User: The target is a surface antigen domain-containing protein from Roseateles.

Target sequence: MTLGPPAQAAGWIAALKNTPAESFDDEDLQMFLAAGVKALNAEGTPEVVNWSNPATGAAGRFKELRRTETKDGRTCKRLQIWVSMKKWGEKSSVWMACKSEQGRWGLAAAK

Starting nanobody, numbered sequentially: DVQLQASGGGSVQAGGSLRLSCVASQNIRANHSFGWYRQVPGSQRERVALITGGIIWMAGSVEGRFTISRDNAKNSIYLQMNNLKPEDSAVYYCRAWGRMSYWGQGTQVTVSS

The predicted pose of the binder on its target:
Amino acid sequence: MTLGPPAQAAGWIAALKNTPAESFDDEDLQMFLAAGVKALNAEGTPEVVNWSNPATGAAGRFKELRRTETKDGRTCKRLQIWVSMKKWGEKSSVWMACKSEQGRWGLAAAK
Amino acid sequence: DVQLQASGGGSVQAGGSLRLSCVASQNIRANHSFGWYRQVPGSQRERVALITGGIIWMAGSVEGRFTISRDNAKNSIYLQMNNLKPEDSAVYYCRAWGRMSYWGQGTQVTVSS
């Protein structure tokens, strides 16, 4: 799997396109990102990170499937992401998330 | 409570650059969420960029042109705005999330053709 800069630059917005997350309001998106941070910054045994907003019916989950390291020492995680909206169902997708030299997590499509 | 002070707005020609700064009154933590929003009079406030513990979200309209960053030593969050367009003209607000949500006062950005 190649995680070149352009794929990382496509970033988190690409993970939400064509999913129920397109209906997320401001609070939903903040909850989604906060849960993603918890999942990606975990150093110990991976746990599923759930979040939900009862006011809107938005919800999701993050699951770390695998943890690897690049040749230049960057941490990468294969991450399954679920997003749902109460009336719109649930979608999931798998992404490769890698931490940049600046400490930022970029997403790229997993093949 | 966190108090936020935004600055760095101004007038610039299209194609130009500006850097907005948002200074927090207390030490900002790595896991806190911060964001930049903008509002044109008569419109709803639009989400521009968020930064949360190493995750960045950018609105599609500004992706590739704007960059959000933080400097914990200065308790500051930045929005670097390059290749500015007239449609980027707005009052820009910074926001922080912790247990509660806090807003800064706005800073005006005006981009002329």
């Amino acid at each position: 799997m190649t995680l070149g800069p352009p794929a990382q630059a496509a970033g988190w917005i690409a993970a939400l396109k064509n999913t129920p997350a397109e209906s997320f309001d401001d609070e939903d998106l903040q909850m989604f990102l906060a849960a993603g941070v918890k999942a990606l910054n975990a150093e110990g045994t991976p746990e599923v990170v759930n979040w939900s907003n009862p006011a809107t019916g938005a919800a999701g989950r993050f699951k770390e499937l695998r943890r690897t390291e690049t040749k230049d020492g960057r941490t990468c995680k294969r991450l399954q992401i679920w997003v749902s909206m109460k009336k719109w169902g649930e979608k999931s997708s798998v992404w490769m998330a890698c931490k940049s030299e600046q400490g930022r997590w970029g997403l790229a499509a997993a093949k | 409570d966190v108090q936020l002070q935004a600055s760095g707005g101004g007038s610039v020609q299209a194609g130009g650059s500006l850097r907005l700064s948002c200074v927090a009154s207390q030490n900002i933590r790595a896991n806190h969420s911060f964001g930049w929003y903008r509002q044109v009079p008569g419109s709803q406030r639009e989400r521009v960029a968020l930064i949360t513990g190493g995750i960045i979200w950018m609105a599609g309209s500004v992706e590739g042109r704007f960059t959000i960053s933080r400097d914990n030593a200065k308790n500051s969050i930045y929005l670097q705005m390059n290749n500015l367009k007239p449609e980027d003209s707005a009052v820009y607000y910074c926001r922080a999330w912790g247990r509660m949500s806090y807003w800064g006062q706005g800073t005006q950005v005006t981009v002329s053709s």

All structures and binding effects here are computed estimates, untested by experiment.

Round one is Gly54Arg/Ile55Leu/Ile56Leu, in the binder's CDR2. Gly54 forms a backbone hydrogen bond with target Trp105, Ile55 packs against Trp12, Gly36, Val37 and Leu40, and Ile56 against Arg104. Is this predicted to strengthen or weaken binding?

Advisor: Weaken it. No reliable pose emerges, and the three changes cannot be judged separately.

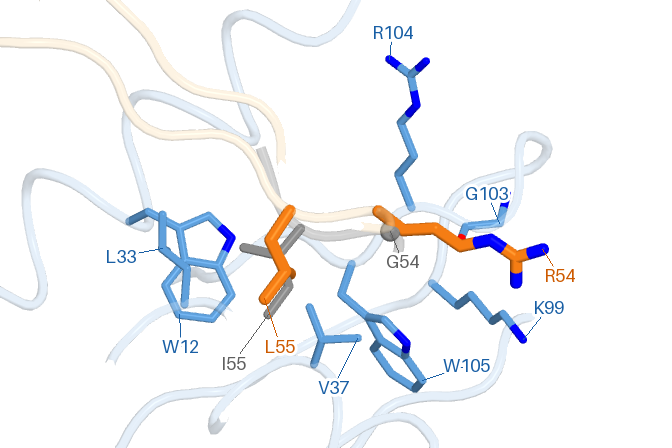
Ile55Leu and Gly54Arg near target Trp12, Val37 and Trp105, with old side chains gray, new ones orange and target residues blue. The close-ups each come from a single predicted structure, whose polar contacts are dashed; the text goes by what most predictions agree on, which may be fewer bonds.

User: CDR1's Ser33 only grazes target Gln30. If the binder carried Ser33Tyr, would binding get stronger?

Advisor: No, it is predicted to weaken, with no settled pose. A ring may be too bulky here.

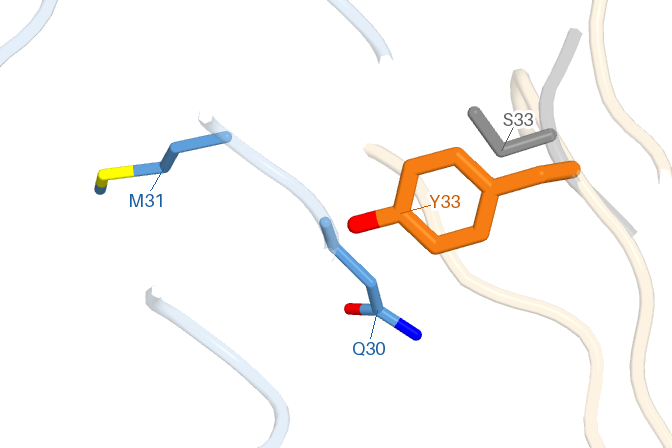
Ser33Tyr beside target Gln30 and Met31.

User: Would Ser33Tyr/Ile56Glu, which also replaces the isoleucine against target Arg104, be preferred over the parent?

Advisor: No, the parent is predicted to bind better. Glutamate could pair with arginine, but the variant's placement is uncertain.

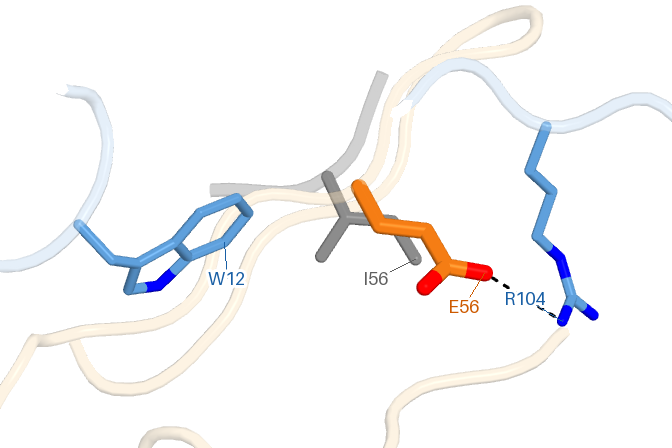
Ile56Glu with target Trp12 and Arg104.

User: Binder Thr52 rests on target Leu33 and Val37, and CDR3's Trp97 on Gln30. How would binding shift with Thr52Leu/Trp97Arg?

Advisor: It would probably strengthen, making this the new parent. Leu52 adds target Ala34 to its contacts, while Arg97 keeps Gln30 and forms a salt bridge with Glu27. Binder Leu50 loosens its packing. Either better hydrophobic coverage of the helix or the charge pair could explain the gain.

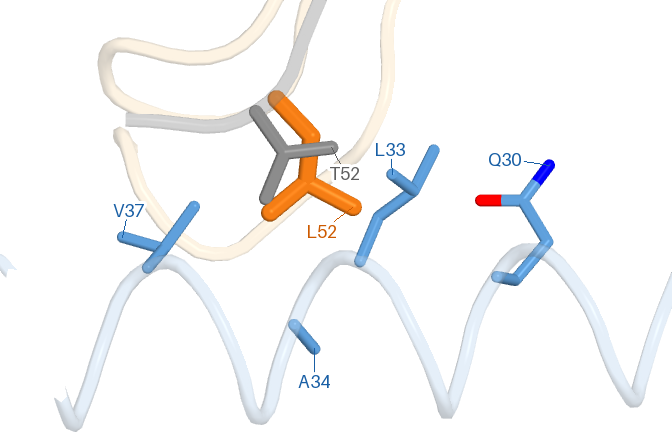
Thr52Leu against target Leu33, Ala34 and Val37.

User: Binder Gly54 bonds to target Trp105, Met58 touches Ala9, and Arg97 meets Glu27 and Gln30. Is Gly54Trp/Met58Tyr/Arg97Lys predicted to strengthen or weaken binding?

Advisor: Weaken it greatly, leaving no dependable pose. Tryptophan might crowd the backbone pairing, though any of the changes could be responsible.

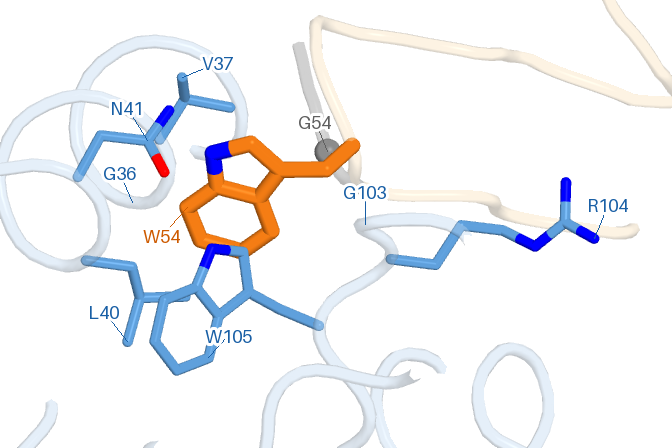
Gly54Trp overlaid on the parent's pose, near target Val37, Leu40 and Trp105.

User: Binder Leu52 covers target Leu33, Ala34 and Val37, and Ile56 touches Arg104. Would Leu52Trp/Ile56Val make binding stronger?

Advisor: No, predicted binding falls sharply, and the model cannot place the binder reliably. Tryptophan may overfill the space against the helix, but valine's part is unresolved.

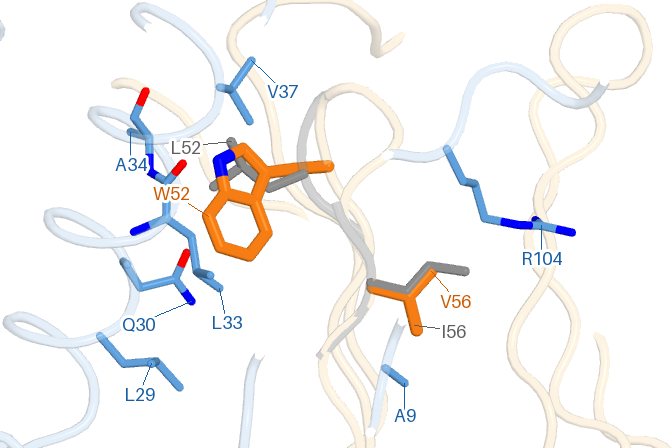
Leu52Trp/Ile56Val overlaid on the parent's pose, with target Leu33, Val37 and Arg104.

User: In CDR2, Leu50 brushes target Leu29, Gln30 and Leu33, and Ala59 brushes Ile13. Would Leu50His/Ala59Arg be preferred over the parent?

Advisor: No, the parent is predicted to bind far better. No clear pose appears, perhaps because polar side chains suit these largely hydrophobic neighbors poorly.

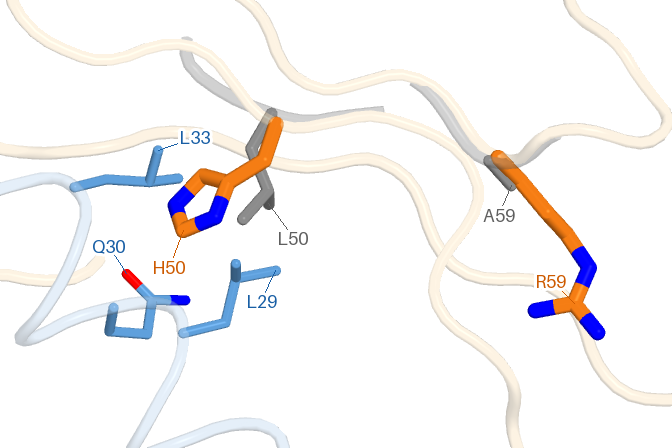
Leu50His/Ala59Arg overlaid on the parent's pose, with target Leu29, Gln30 and Leu33.

User: In the current parent, Ser33 hydrogen-bonds to target Gln30. How would binding shift with Ser33Tyr here?

Advisor: It would likely weaken. Tyr33 packs against Gln30 without that bond, and binder Met58 leaves target Ala9. Binder Arg97 gains a hydrogen bond to Gln30 and Leu50 packs on target Leu29, apparently without compensating.

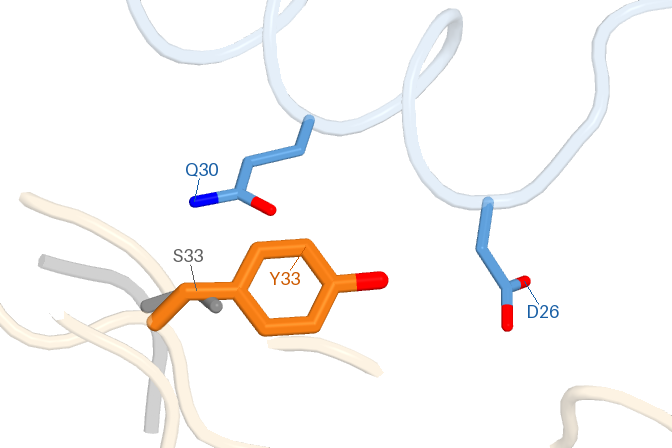
Ser33Tyr near target Asp26 and Gln30.

User: Is Ser33Asn, replacing the same partner of target Gln30, predicted to strengthen or weaken binding?

Advisor: Weaken it, with the pose left in doubt. Asparagine can hydrogen-bond too, so serine's size or geometry probably matters.

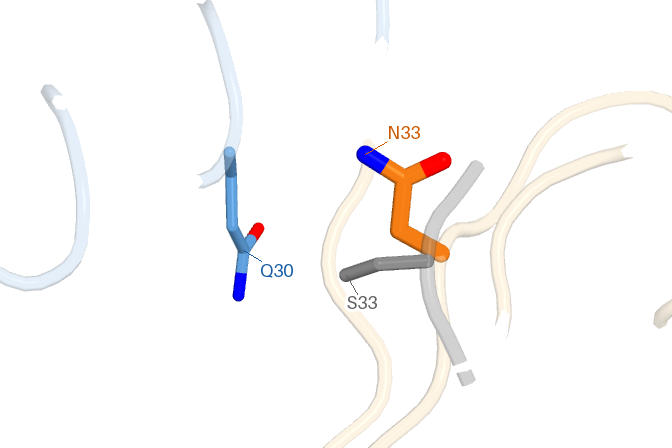
Ser33Asn beside target Gln30.

User: If that serine's hydroxyl gave way to a double ring, Ser33Trp, would binding get stronger?

Advisor: No, it is predicted to weaken greatly, with no trustworthy pose. All three replacements are larger than serine, suggesting limited room.

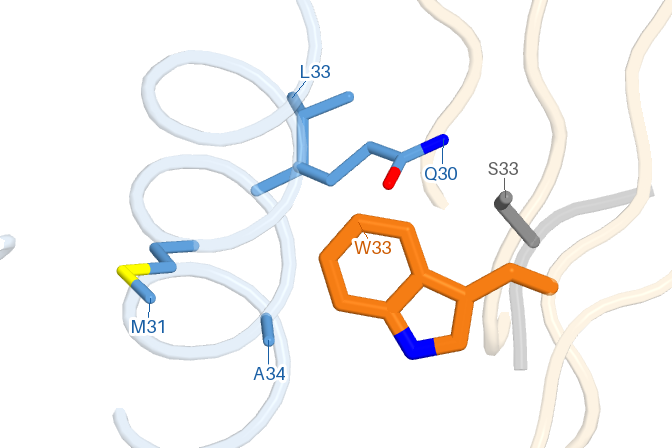
Ser33Trp near target Gln30, Met31 and Ala34.

User: Binder Ala59 just reaches target Ile13. Would Ala59Leu be preferred over the parent?

Advisor: No, neither is predicted to bind better, so the parent stays. Leu59 finds no lasting contact, and binder Met58 loses target Ala9. The position seems peripheral.

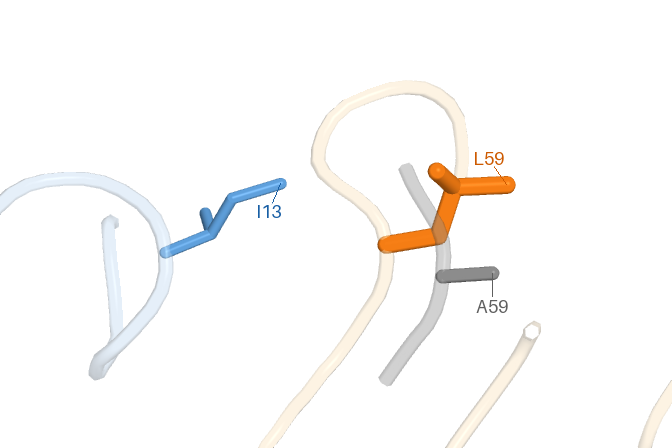
Ala59Leu with target Ile13.

User: Binder Ile55 lies against target Trp12, Gly36 and Val37. How would binding shift with Ile55Asn?

Advisor: It would likely weaken drastically. No convincing pose remains, plausibly because a polar amide fits this hydrophobic patch badly.

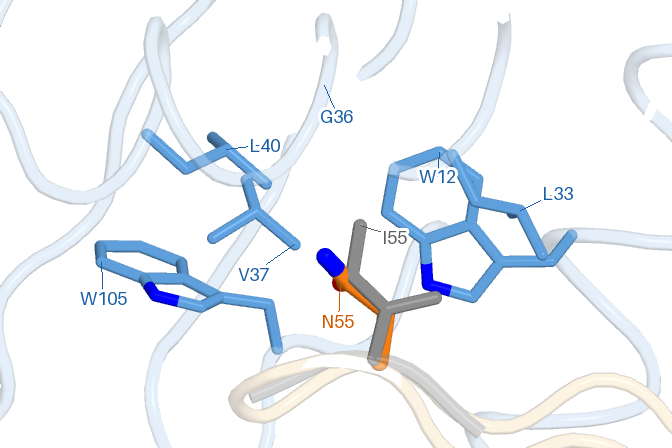
Ile55Asn overlaid on the parent's pose, among target Trp12, Val37 and Trp105.

User: Binder Ile56 touches target Arg104, Arg95 forms a salt bridge with Asp26, and Arg97 one with Glu27 while touching Gln30. Is Ile56Trp/Arg95Tyr/Arg97Leu predicted to strengthen or weaken binding?

Advisor: Strengthen it, and this becomes the parent. Trp56 spreads over target Ala10, Gly11, Arg104, Trp105 and Gly106, and forms a backbone hydrogen bond with Trp12. Binder Ile55 adds target Leu33 and Trp105. Tyr95 only skims Asp26, and Leu97 packs against Gln30. The broader packing may outweigh both lost salt bridges, though no single change can be credited.

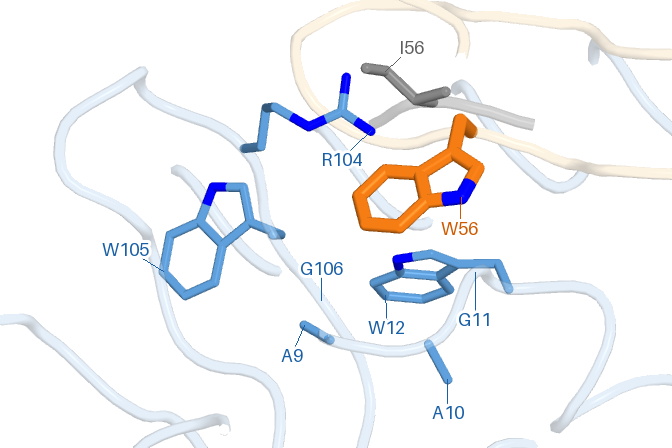
Ile56Trp among target Ala10, Gly11, Trp12 and Arg104.

User: Binder Trp56 now spans the target's Ala10 loop and Arg104 strand. Would Trp56Glu make binding stronger?

Advisor: No, predicted binding drops steeply. Glu56 forms a salt bridge with target Arg104 but loses tryptophan's other contacts, including the backbone bond. Broad coverage seems worth more here than a charge pair.

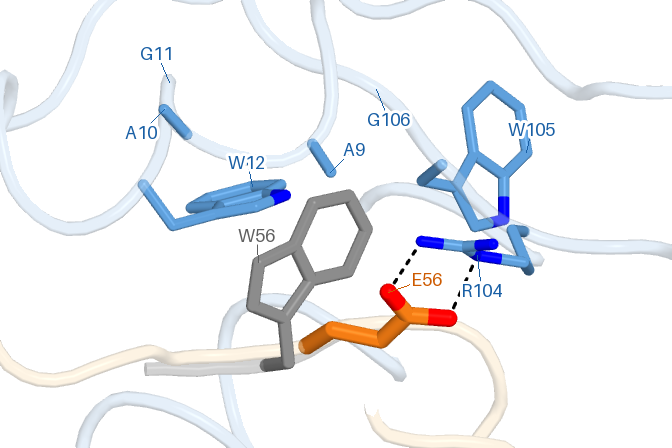
Trp56Glu near target Gly11, Trp12 and Arg104.

User: Binder Trp57 packs against target Ile13 and Leu29. Would Trp57Leu be preferred over the parent?

Advisor: Yes, it is predicted to bind better and is carried forward. Leu57 contacts target Trp12, Leu16, Leu29 and Leu33, so the smaller side chain probably settles deeper between the helices.

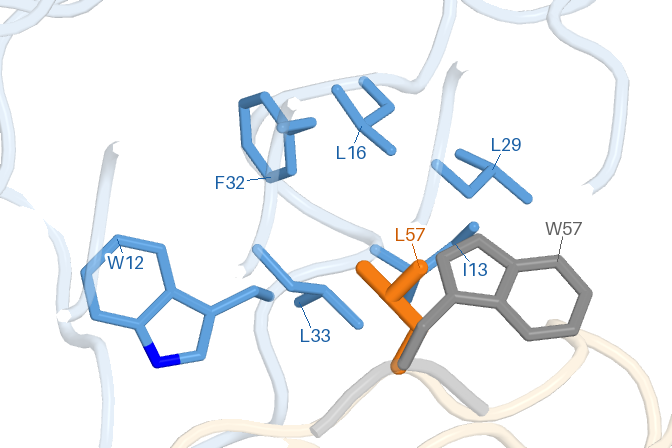
Trp57Leu among target Trp12, Leu16, Leu29 and Leu33.

User: Binder Leu97 touches target Asp26 and Gln30, and its backbone hydrogen-bonds to Gln30. How would binding shift with Leu97Arg?

Advisor: It would probably not shift, so leucine stays. Arg97 touches target Asp26, Glu27 and Gln30 without a salt bridge, and binder Ile55 loses target Trp105. Positive charge seems optional here.

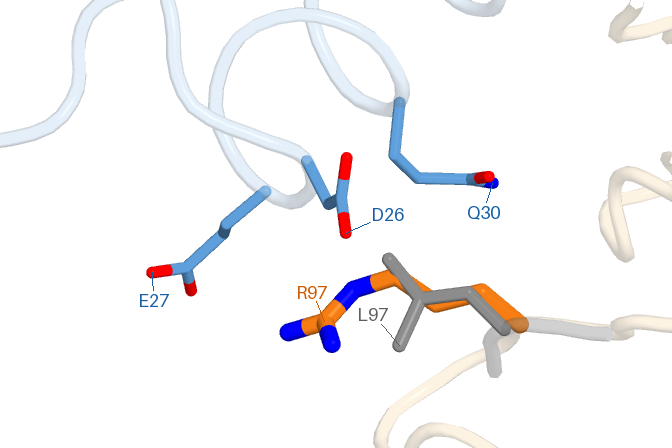
Leu97Arg beside target Asp26, Glu27 and Gln30.

User: CDR3's Gly98 lightly touches target Gln30. Is Gly98Lys predicted to strengthen or weaken binding?

Advisor: Strengthen it, giving a new parent. Lys98 makes no persistent target contact, although binder Leu57 and Glu63 both gain packing on target Ile13. Its own contacts don't explain the improvement.

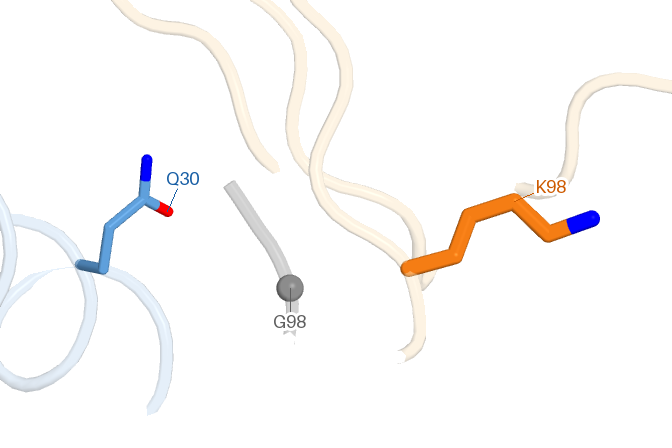
Gly98Lys with target Gln30.

User: Binder Gly54 bonds to target Trp105, Leu57 touches Trp12, Ile13, Leu16, Leu29 and Leu33, and Tyr95 grazes Gln30. Would Gly54Leu/Leu57Met/Tyr95Arg make binding stronger?

Advisor: No, it is predicted to weaken. Leu54 keeps the backbone bond and adds target Gly103, Met57 adds Phe32, and Arg95 restores the Asp26 salt bridge. However, binder Ser33 loses its bond to target Gln30, and Glu63 leaves Ile13. The additions may disturb the overall fit, but no one change can be blamed.

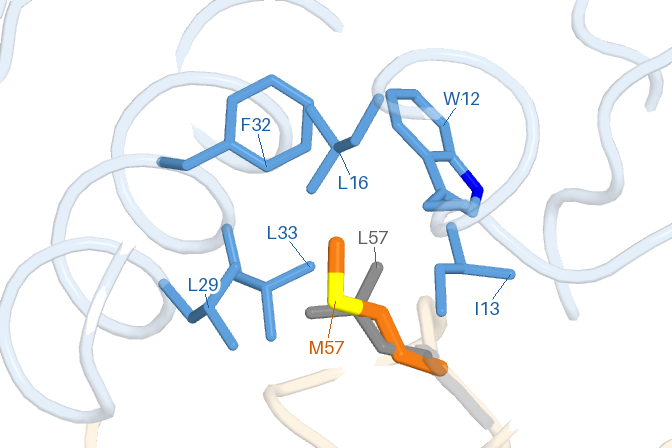
Leu57Met among target Trp12, Leu16, Phe32 and Leu33.

User: Which design is best overall?

Advisor: The parent from round seventeen, carrying Thr52Leu/Ile56Trp/Trp57Leu/Arg95Tyr/Trp97Leu/Gly98Lys. It is predicted to bind far better than the start, with a confidently modeled interface.

Final sequence: DVQLQASGGGSVQAGGSLRLSCVASQNIRANHSFGWYRQVPGSQRERVALILGGIWLMAGSVEGRFTISRDNAKNSIYLQMNNLKPEDSAVYYCYALKRMSYWGQGTQVTVSS

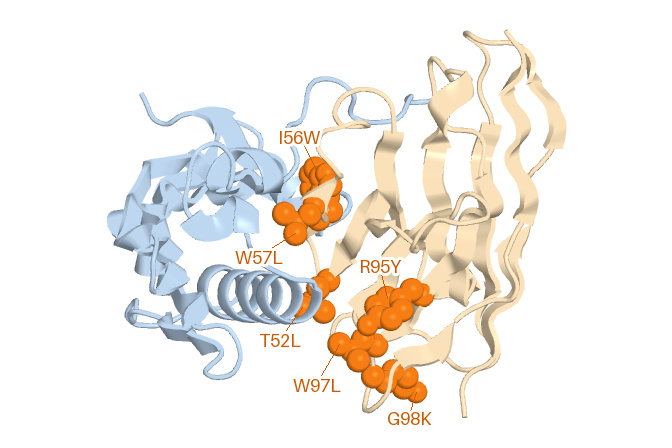
The final complex, with the target pale blue, the binder pale orange and side chains differing from the start as orange spheres.

User: What does this target want from a binder?

Advisor: The predictions favor a hydrophobic CDR2. Leu50, Leu52 and Ile55 cover the target helix from Leu29 to Val37, Leu57 fits between that helix and the one bearing Trp12, and a broad aromatic at 56 spans the neighboring loop and strand. Gly54 pairs with the backbone of target Trp105; larger residues fared worse there, though only alongside other changes.

Around this core, the models favor a small Ser33 bonding to target Gln30, and retain framework Tyr37 and Arg47 against target Asp26. Binder position 97 accepts leucine or arginine, and lysine at 98 helps for unclear reasons.

The predictions argue against enlarging binder residue 33, making 55 polar, returning bulk to 57, or trading the packing at 56 for a salt bridge.